# Substitutions in a minibinder against a CheX-like protein

The target is a bacterial chemotaxis phosphatase CheX-like domain-containing protein, or one domain of it: MSQLLQNLKDVTSEIFESMLFLFIEPPQEEVGWNGTGIQSRVRVIGPQTFTVGITVPLALGCQMATNFLGSGDQELTLENVFDALKEVTNVIAGNFVNKLKTGAAYQVQIPEAQPVFLEYGSHRPIKGVMWFEVDGQLIELFIKNG

The starting design is a 72-residue minibinder: MSLLEKYIEQYKILLRKIKNAKDKDEQKKYVRELLEVMLEAEKNLSPEERREFDKKKDEAFEELFLNSDDDF

Backbone model:
């Protein structure tokens, strides 16, 4: 794992623990994600422009939103889940930029969240993509150019 | 038809629409609708019903995407 990906993984783990009381673990089985989910991402503009993001299944997204907002199940809407994922991704991006320590200025853009349909096609590594488990559920953590 | 059977049927219908979507915008529309069905199932089903729903949705996915003529 590159230092860049390791830094992103470390920041994400810290944020999941401190904000959400959730723990990122290595996947126990090599399984891909199949089906519907929510992808939240944020673009970072600077000497290098890149996008960081997470993709989670709905059940985990709901858990994250509940933990983040501190509200009960009765108020949970899809928009609340999107908003929680956006904020988590924003905090990850901000802390990831701080970890770069390049002295260069980076501007974290407004996060976006969208429904996605994912099909796992291969066990081979995908550049800039990491898979993790949280509470027995598979998540995608990624960084890509542009 | 039970509430559980209703959600399973809605899931199957939307899953087929996702497979047959003509572009990304149409696909996103149906994926969002499917997420809404799954959210309502989470809210309204008992824990035992949720386990059955999860089982049936996985079976439907396998039947439609893993056993279909279409490859990715």
């Amino acid at each position: 794992m590159s230092q860049l990906l390791q830094n992103l993984k470390d920041v994400t783990s810290e944020i999941f623990e401190s904000m959400l009381f959730l723990f990122i673990e290595p996947p126990q089985e090599e399984v891909g994600w199949n089906g519907t989910g929510i992808q939240s991402r944020v673009r970072v503009i600077g000497p290098q422009t890149f996008t960081v993001g997470i993709t989670v299944p709905l059940a985990l997204g709901c858990q994250m939103a509940t933990n983040f907002l501190g509200s009960g199940d009765q108020e949970l809407t899809l928009e609340n889940v999107f908003d929680a994922l956006k904020e988590v991704t924003n905090v990850i991006a901000g802390n990831f930029v701080n970890k770069l320590k390049t002295g260069a200025a980076y501007q974290v853009q407004i996060p976006e969240a969208q429904p996605v349909f994912l099909e796992y096609g291969s066990h081979r590594p995908i550049k800039g993509v990491m898979w993790f488990e949280v509470d027995g559920q598979l998540i995608e953590l990624f960084i890509k150019n542009g | 038809m039970s509430l559980l059977e209703k959600y399973i049927e809605q899931y199957k219908i939307l899953l087929r629409k996702i497979k047959n979507a003509k572009d990304k915008d149409e696909q996103k529309k149906y994926v969002r609708e499917l997420l809404e069905v799954m959210l309502e199932a989470e809210k309204n089903l008992s824990p035992e019903e949720r386990r059955e729903f999860d089982k049936k949705k996985d079976e439907a996915f396998e039947e439609l995407f893993l056993n279909s003529d279409d490859d990715f």

The site combines target strands carrying T36, I38 and Q114 to F117 with helices carrying L58, C62, L78 and E79, bordered by loops. The binder lays helix 2 across this surface, while helices 1 and 3 approach target F117. All structures and binding effects described here are computed, not measured.

Each variant is made from, and compared with, the current lead, initially the starting design. Substituted positions always belong to the binder.

## F to E at position 61

Binder F61, in helix 3, rests against target N34, G35 and F117. Replacing it with glutamate is predicted to be harmless, and the lead is unchanged. E61 only grazes target N34, G35 and T36, suggesting that the aromatic packing here is dispensable.

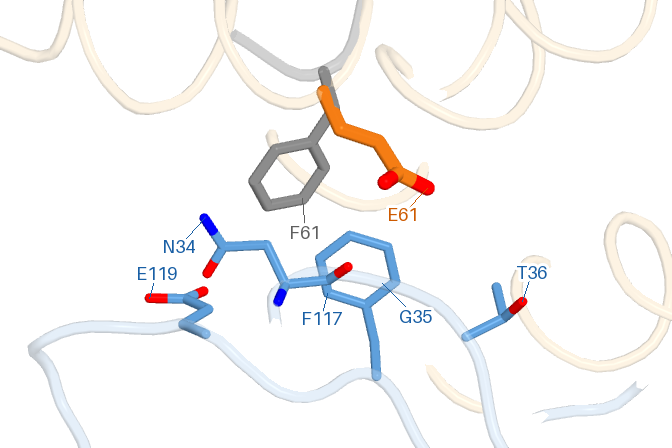
F to E at position 61 near target N34, G35 and F117, with the old side chain gray, the new one orange and target residues blue. Throughout, dashed lines are the polar contacts of just the one model drawn; the text follows the consensus of the predictions, so the two can differ.

## Q to W at position 27 and V to T at position 31

In helix 2, Q27 has no stable target contact, while V31 lies against target T36, P115, V116 and F117. The predicted effect of tryptophan and threonine together is strongly negative. No reliable pose emerges, so contacts cannot explain the loss or assign it to either substitution.

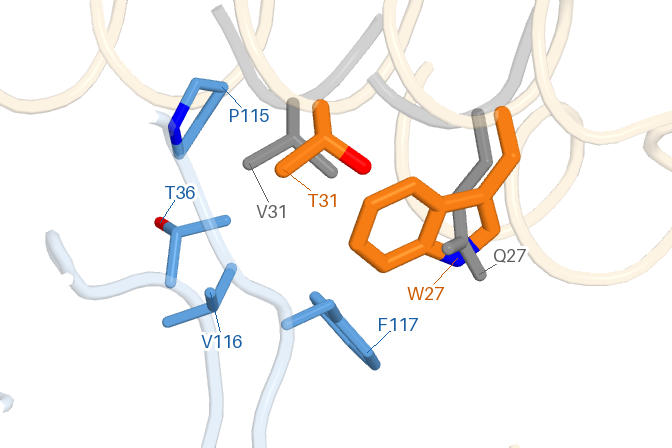
Q to W at position 27 and V to T at position 31, with target T36 and P115 to F117.

## I to E at position 18 and Q to N at position 27

Glutamate replaces I18, which touches target F117 from helix 1, and asparagine replaces the unengaged Q27. The pair is predicted to be harmful. The binder cannot be placed with confidence; a charge beside an aromatic ring may be unfavorable, but that substitution is not isolated.

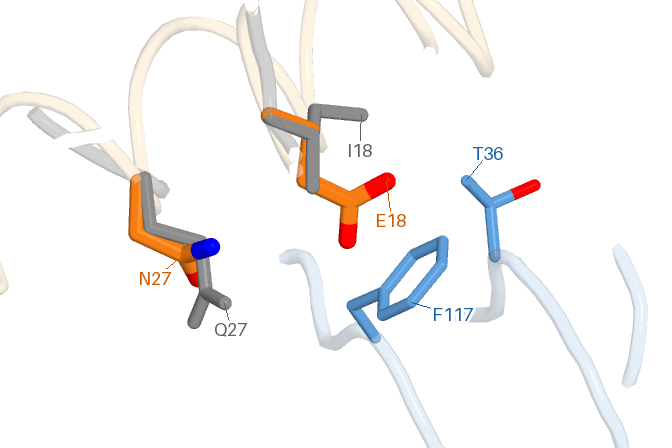
I to E at position 18 and Q to N at position 27, superposed on the earlier pose beside target T36 and F117.

## L to Q at position 39 and F to G at position 65

Binder L39 meets target T77 and L78, and binder F65 meets target F117. Exchanging them for glutamine and glycine is predicted to be severely damaging. The pose becomes uncertain. Lost hydrophobic packing and glycine's tendency to destabilize helices are both plausible causes.

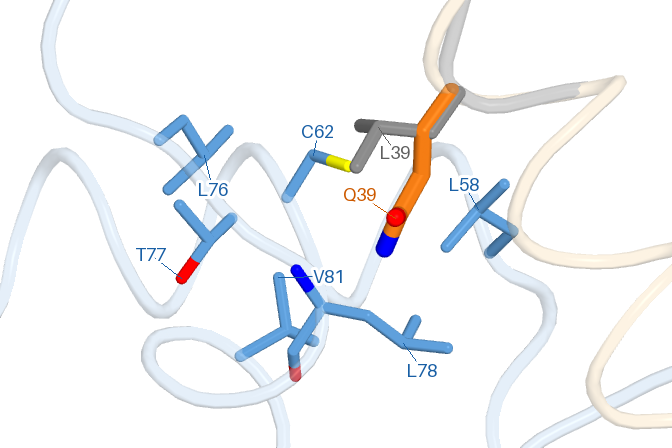
L to Q at position 39, overlaid on the earlier pose near target L58, T77 and L78.

## F to V at position 72

F72 ends the binder's terminal loop and makes no lasting contact with the target. Valine is predicted to be tolerated, but is not carried forward. It is equally unengaged, which probably explains the neutral result.

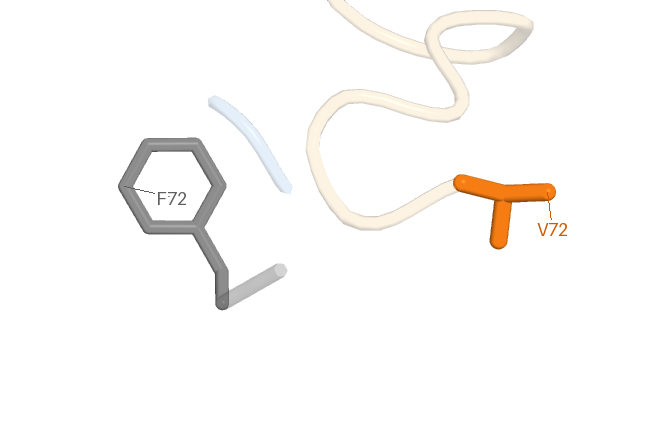
F to V at position 72, with the old binder overlaid on the new pose and no target residue close enough to draw.

## M to E at position 38

M38, in helix 2, only brushes target T36 and L58. Glutamate has a positive predicted effect, and this variant becomes the current lead. E38 hydrogen-bonds to target T36 and lies against target L58, while binder L35, L39 and E42 gain contacts with target I38, L76 and C62, respectively. A carboxylate suits the threonine hydroxyl and may help seat the whole helix.

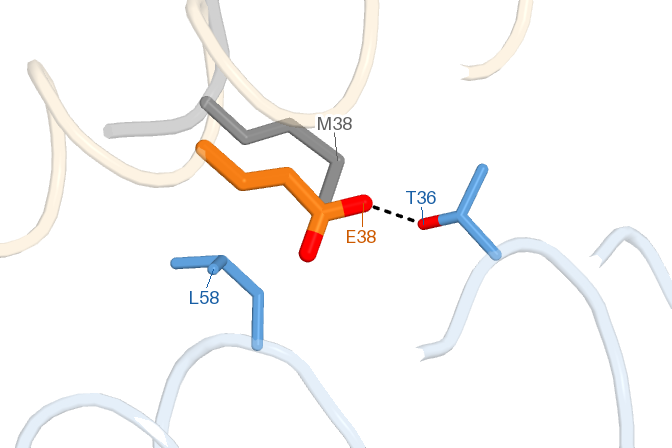
M to E at position 38, with target T36 and L58.

## Q to K at position 27 and V to T at position 31

Lysine replaces Q27, which lacks a steady partner, and threonine replaces V31, which covers target T36 and P115 to F117. The combination is predicted to be advantageous, and both substitutions join the lead. K27 lies along target F117 and forms a salt bridge with target E119, while T31, similar in shape to valine, retains target P115 to F117. The new charge pair is a plausible source of the gain. Since T31 is accommodated here, tryptophan becomes the likelier cause of the earlier loss.

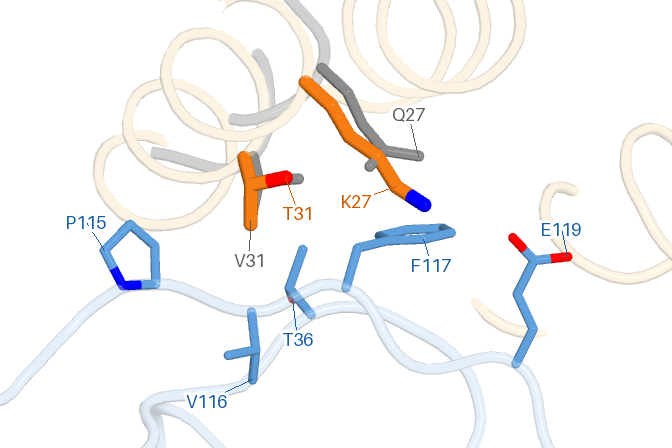
Q to K at position 27 and V to T at position 31, with target P115 to F117 and E119.

## I to Q at position 13 and E to L at position 42

I13, in helix 1, does not engage the target, whereas E42, in helix 2, touches target C62. Glutamine and leucine together are predicted to be helpful, giving a new current lead. Q13 stays out of contact, L42 still meets target C62, and binder E38 loses its packing against target L58. Leucine may suit the weakly polar cysteine better, although a contribution from Q13 cannot be excluded.

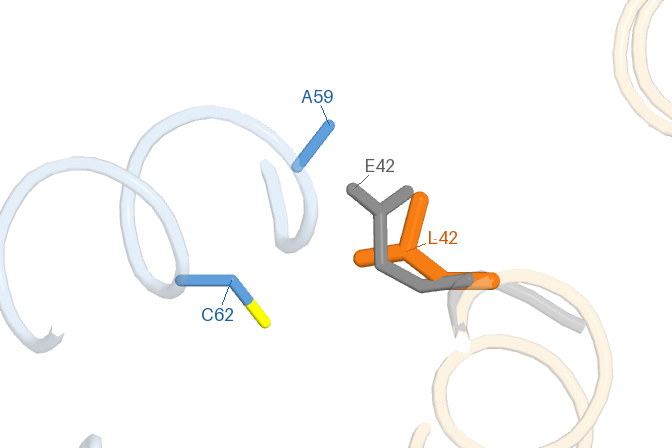
E to L at position 42, with target A59 and C62.

## R to Y at position 32 and R to A at position 51

Binder R32 lies against target L78 and P115 and forms a salt bridge with target E79; R51, in helix 3, has no regular target partner. With tyrosine and alanine in their places, the predicted effect is negative. Y32 keeps the packing and adds target F82 but loses the bridge, while A51 remains unengaged. The rigid ring may fit less well, though this pair alone cannot establish that.

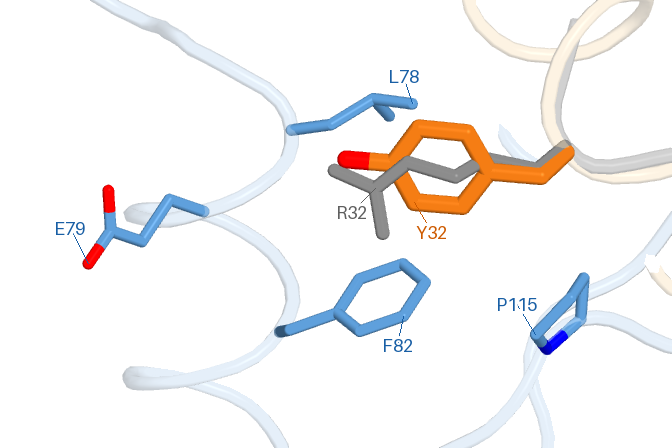
R to Y at position 32, with target L78, E79, F82 and P115.

## E to D at position 38 and K to R at position 43

Binder E38 hydrogen-bonds to target T36, and binder K43 to the backbone of target L76. These two charge-preserving substitutions are predicted to be very harmful together. R43 keeps the backbone bond and adds a salt bridge with target E75, but D38 touches target L58 instead of T36, and binder K28 loses target P115. Aspartate may be too short to reach the hydroxyl.

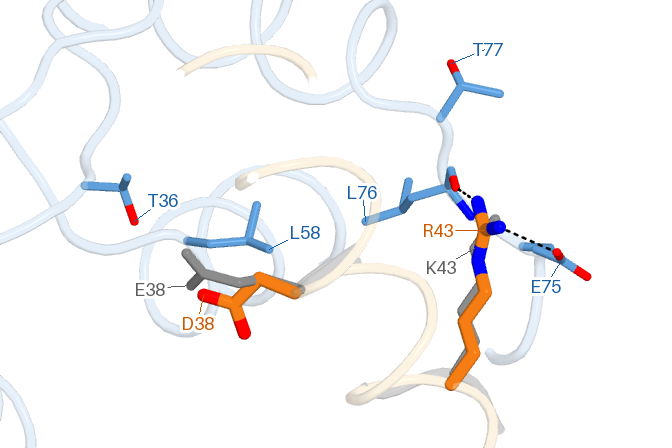
E to D at position 38 and K to R at position 43, with target T36, L58, E75 and L76.

## R to E at position 32 and D to E at position 69

Glutamate replaces both R32, the partner of target E79, and D69, a loop residue without steady target contact. The predicted effect is neutral, and the current lead stands. E32 loses the salt bridge yet still rests against target L78 and P115, suggesting that this charge pair is not essential.

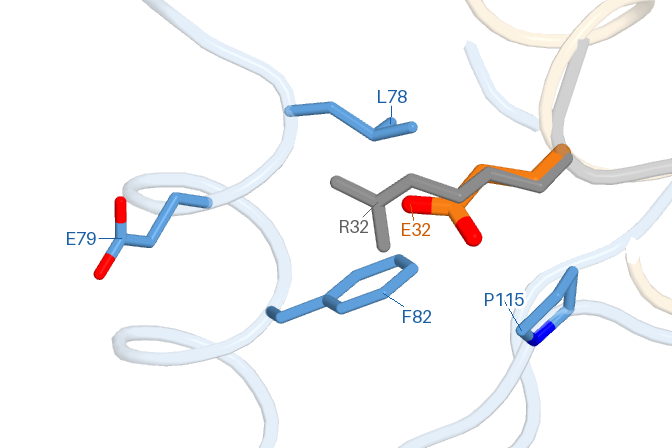
R to E at position 32, with target L78, E79 and P115.

## R to E at position 32 and L to I at position 66

The same charge reversal beside target E79 now accompanies isoleucine in place of L66, which touches target Y120 from helix 3. This pairing is predicted to be damaging. I66 has no stable contact, and E32 retains only target P115. Comparison with the preceding variant points toward position 66, where isoleucine's different branching may prevent packing.

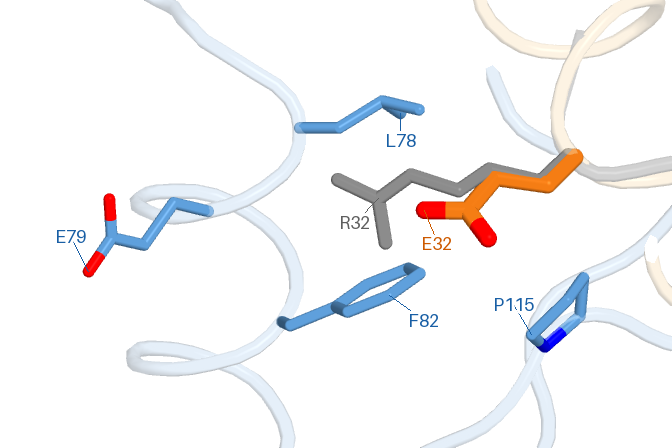
R to E at position 32, shown beside target L78, E79, F82 and P115.

## E to A at position 38

E38 both packs against and hydrogen-bonds to target T36. Trimming it to alanine has a strongly negative predicted effect. A38 scarcely reaches target L58, and binder K28 and K43 lose their packing against target P115 and L76, respectively. This single substitution supports the idea that E38 steadies helix 2 along its length.

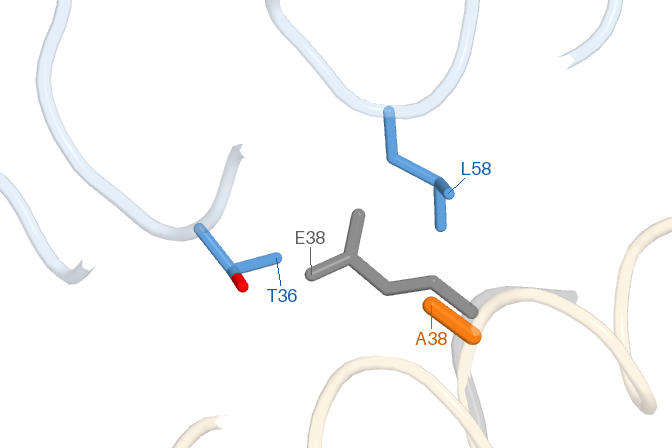
E to A at position 38, with target T36 and L58.

## T to I at position 31 and K to L at position 43

Binder T31 covers target P115 to F117, and binder K43 bonds to the backbone of target L76. Making both hydrophobic is predicted to be harmful. I31 keeps the same partners, but the L43 side chain cannot hydrogen-bond and only skims target L76. Binder K27 also loses target F117 and E119, and binder K28 its bond to target Q114. Either substitution might have shifted the helix.

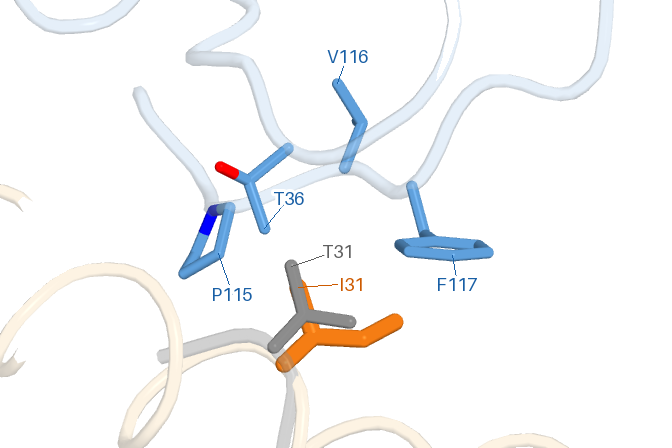
T to I at position 31, with target T36 and P115 to F117.

## R to Y at position 32

Tyrosine alone now replaces R32, which contacts target L78, E79 and P115. The predicted effect is negative, so the earlier alanine at position 51 is not needed for a loss. Y32 again trades the salt bridge for contact with target F82. Because glutamate can be tolerated without that bridge, the ring's bulk or rigidity is the likelier problem.

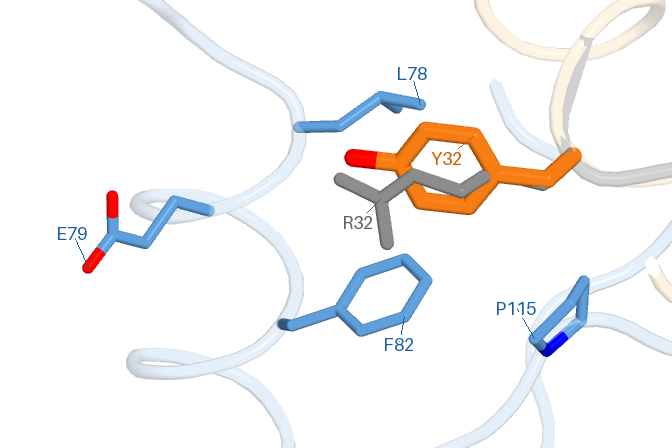
R to Y at position 32, shown beside target L78, E79, F82 and P115.

## E to Q at position 38

Glutamine preserves the length of E38, the hydrogen-bond partner of target T36, while removing its charge. The substitution is predicted to be damaging, though less so than alanine. Q38 keeps the bond but loses the packing against target T36. A carboxylate may be the stronger acceptor here, although the contacts do not settle this.

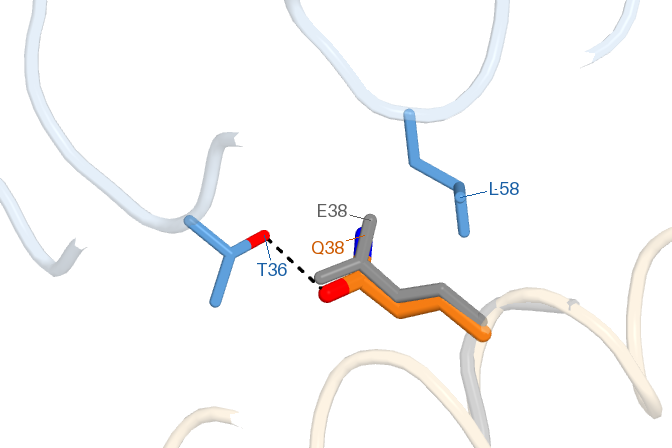
E to Q at position 38, with target T36 and L58.

## L to F at position 35 and L to Y at position 66

Binder L35 sits among target T36, I38, L58, L78 and P115, and binder L66 meets target Y120. Aromatic rings at both positions are predicted to be highly damaging. F35 keeps its neighbors and adds target G37, and binder E38 regains target L58, but Y66 disengages. Binder K27, K28 and T31 lose target E119, P115 and V116, respectively. The larger F35 may displace helix 2, though position 66 could also contribute.

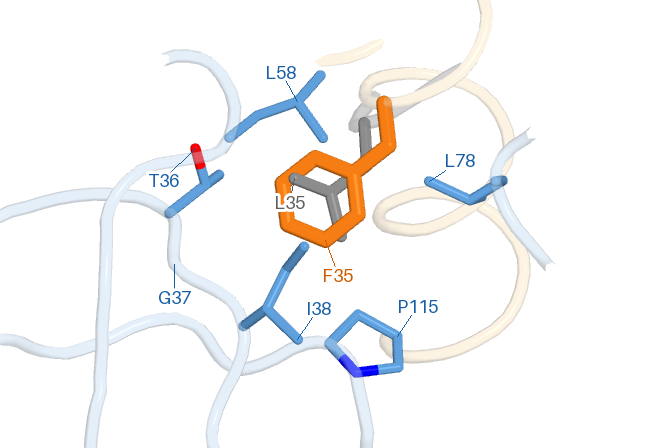
L to F at position 35, with target T36, G37, I38, L58, L78 and P115.

## I to L at position 18 and E to L at position 38

Leucine replaces I18, which touches target F117, and E38, which bonds to target T36. A large negative effect is predicted. L18 retains target F117, while L38 meets target T36 and L58 without a hydrogen bond. Binder L35 gains target G37, but binder K27 loses target F117, and binder K28 loses target Q114 and P115. The missing polar anchor is the likelier cause, given the other variants at position 38.

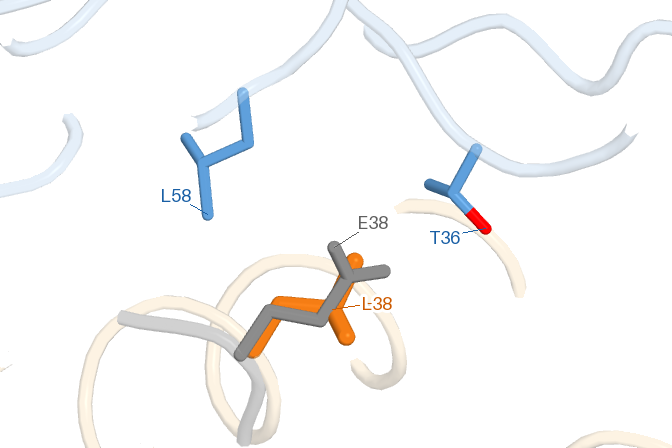
E to L at position 38, with target T36 and L58.

## The resulting design

The best design overall has this sequence: MSLLEKYIEQYKQLLRKIKNAKDKDEKKKYTRELLEVELEALKNLSPEERREFDKKKDEAFEELFLNSDDDF

It carries I to Q at position 13, Q to K at position 27, V to T at position 31, M to E at position 38 and E to L at position 42. Their combined predicted effect relative to the start is strongly positive, and the interface is modelled with confidence.

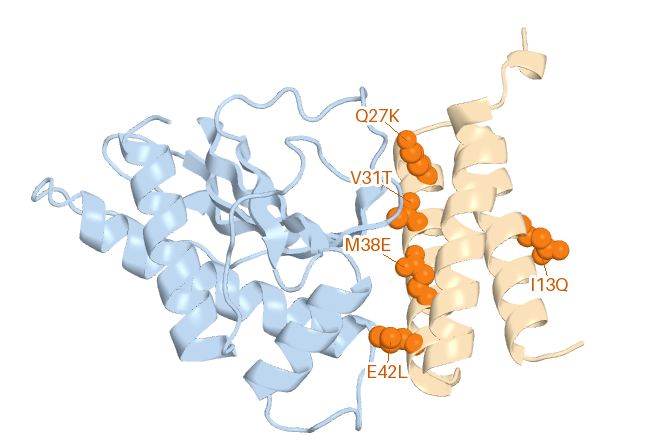
The final complex, with the target pale blue, the binder pale orange and side chains that differ from the start as orange spheres.

## What this target wants from a binder

The predictions favor a helix with a hydrophobic center and precisely placed polar contacts. Binder L35 and L39 cover the patch around target L78, and L42 extends this face to target C62. The clearest preference is glutamate at position 38, hydrogen-bonded to target T36: methionine, glutamine and especially alanine fare worse, as do paired variants containing aspartate or leucine.

At one end of helix 2, the favored arrangement has lysine at position 27 reaching target E119, lysine at 28 bonding to target Q114, and a compact threonine at 31 over the strand. At the other, lysine at 43 donates a hydrogen bond to the backbone of target L76. Hydrophobic binder L15, I18 and F65 surround target F117, and binder L66 meets target Y120. These preferences are less certain, resting on paired substitutions or modelled contacts alone.

Positions 61 and 72 appear permissive, and the salt bridge at 32 seems optional. The predictions argue against tyrosine at 32 and, more tentatively, against aromatic bulk at 27 or 35, charge at 18, and giving up the packing at 39, 65 or 66. Added contacts are not expected to help when they cost helix 2 its polar anchors.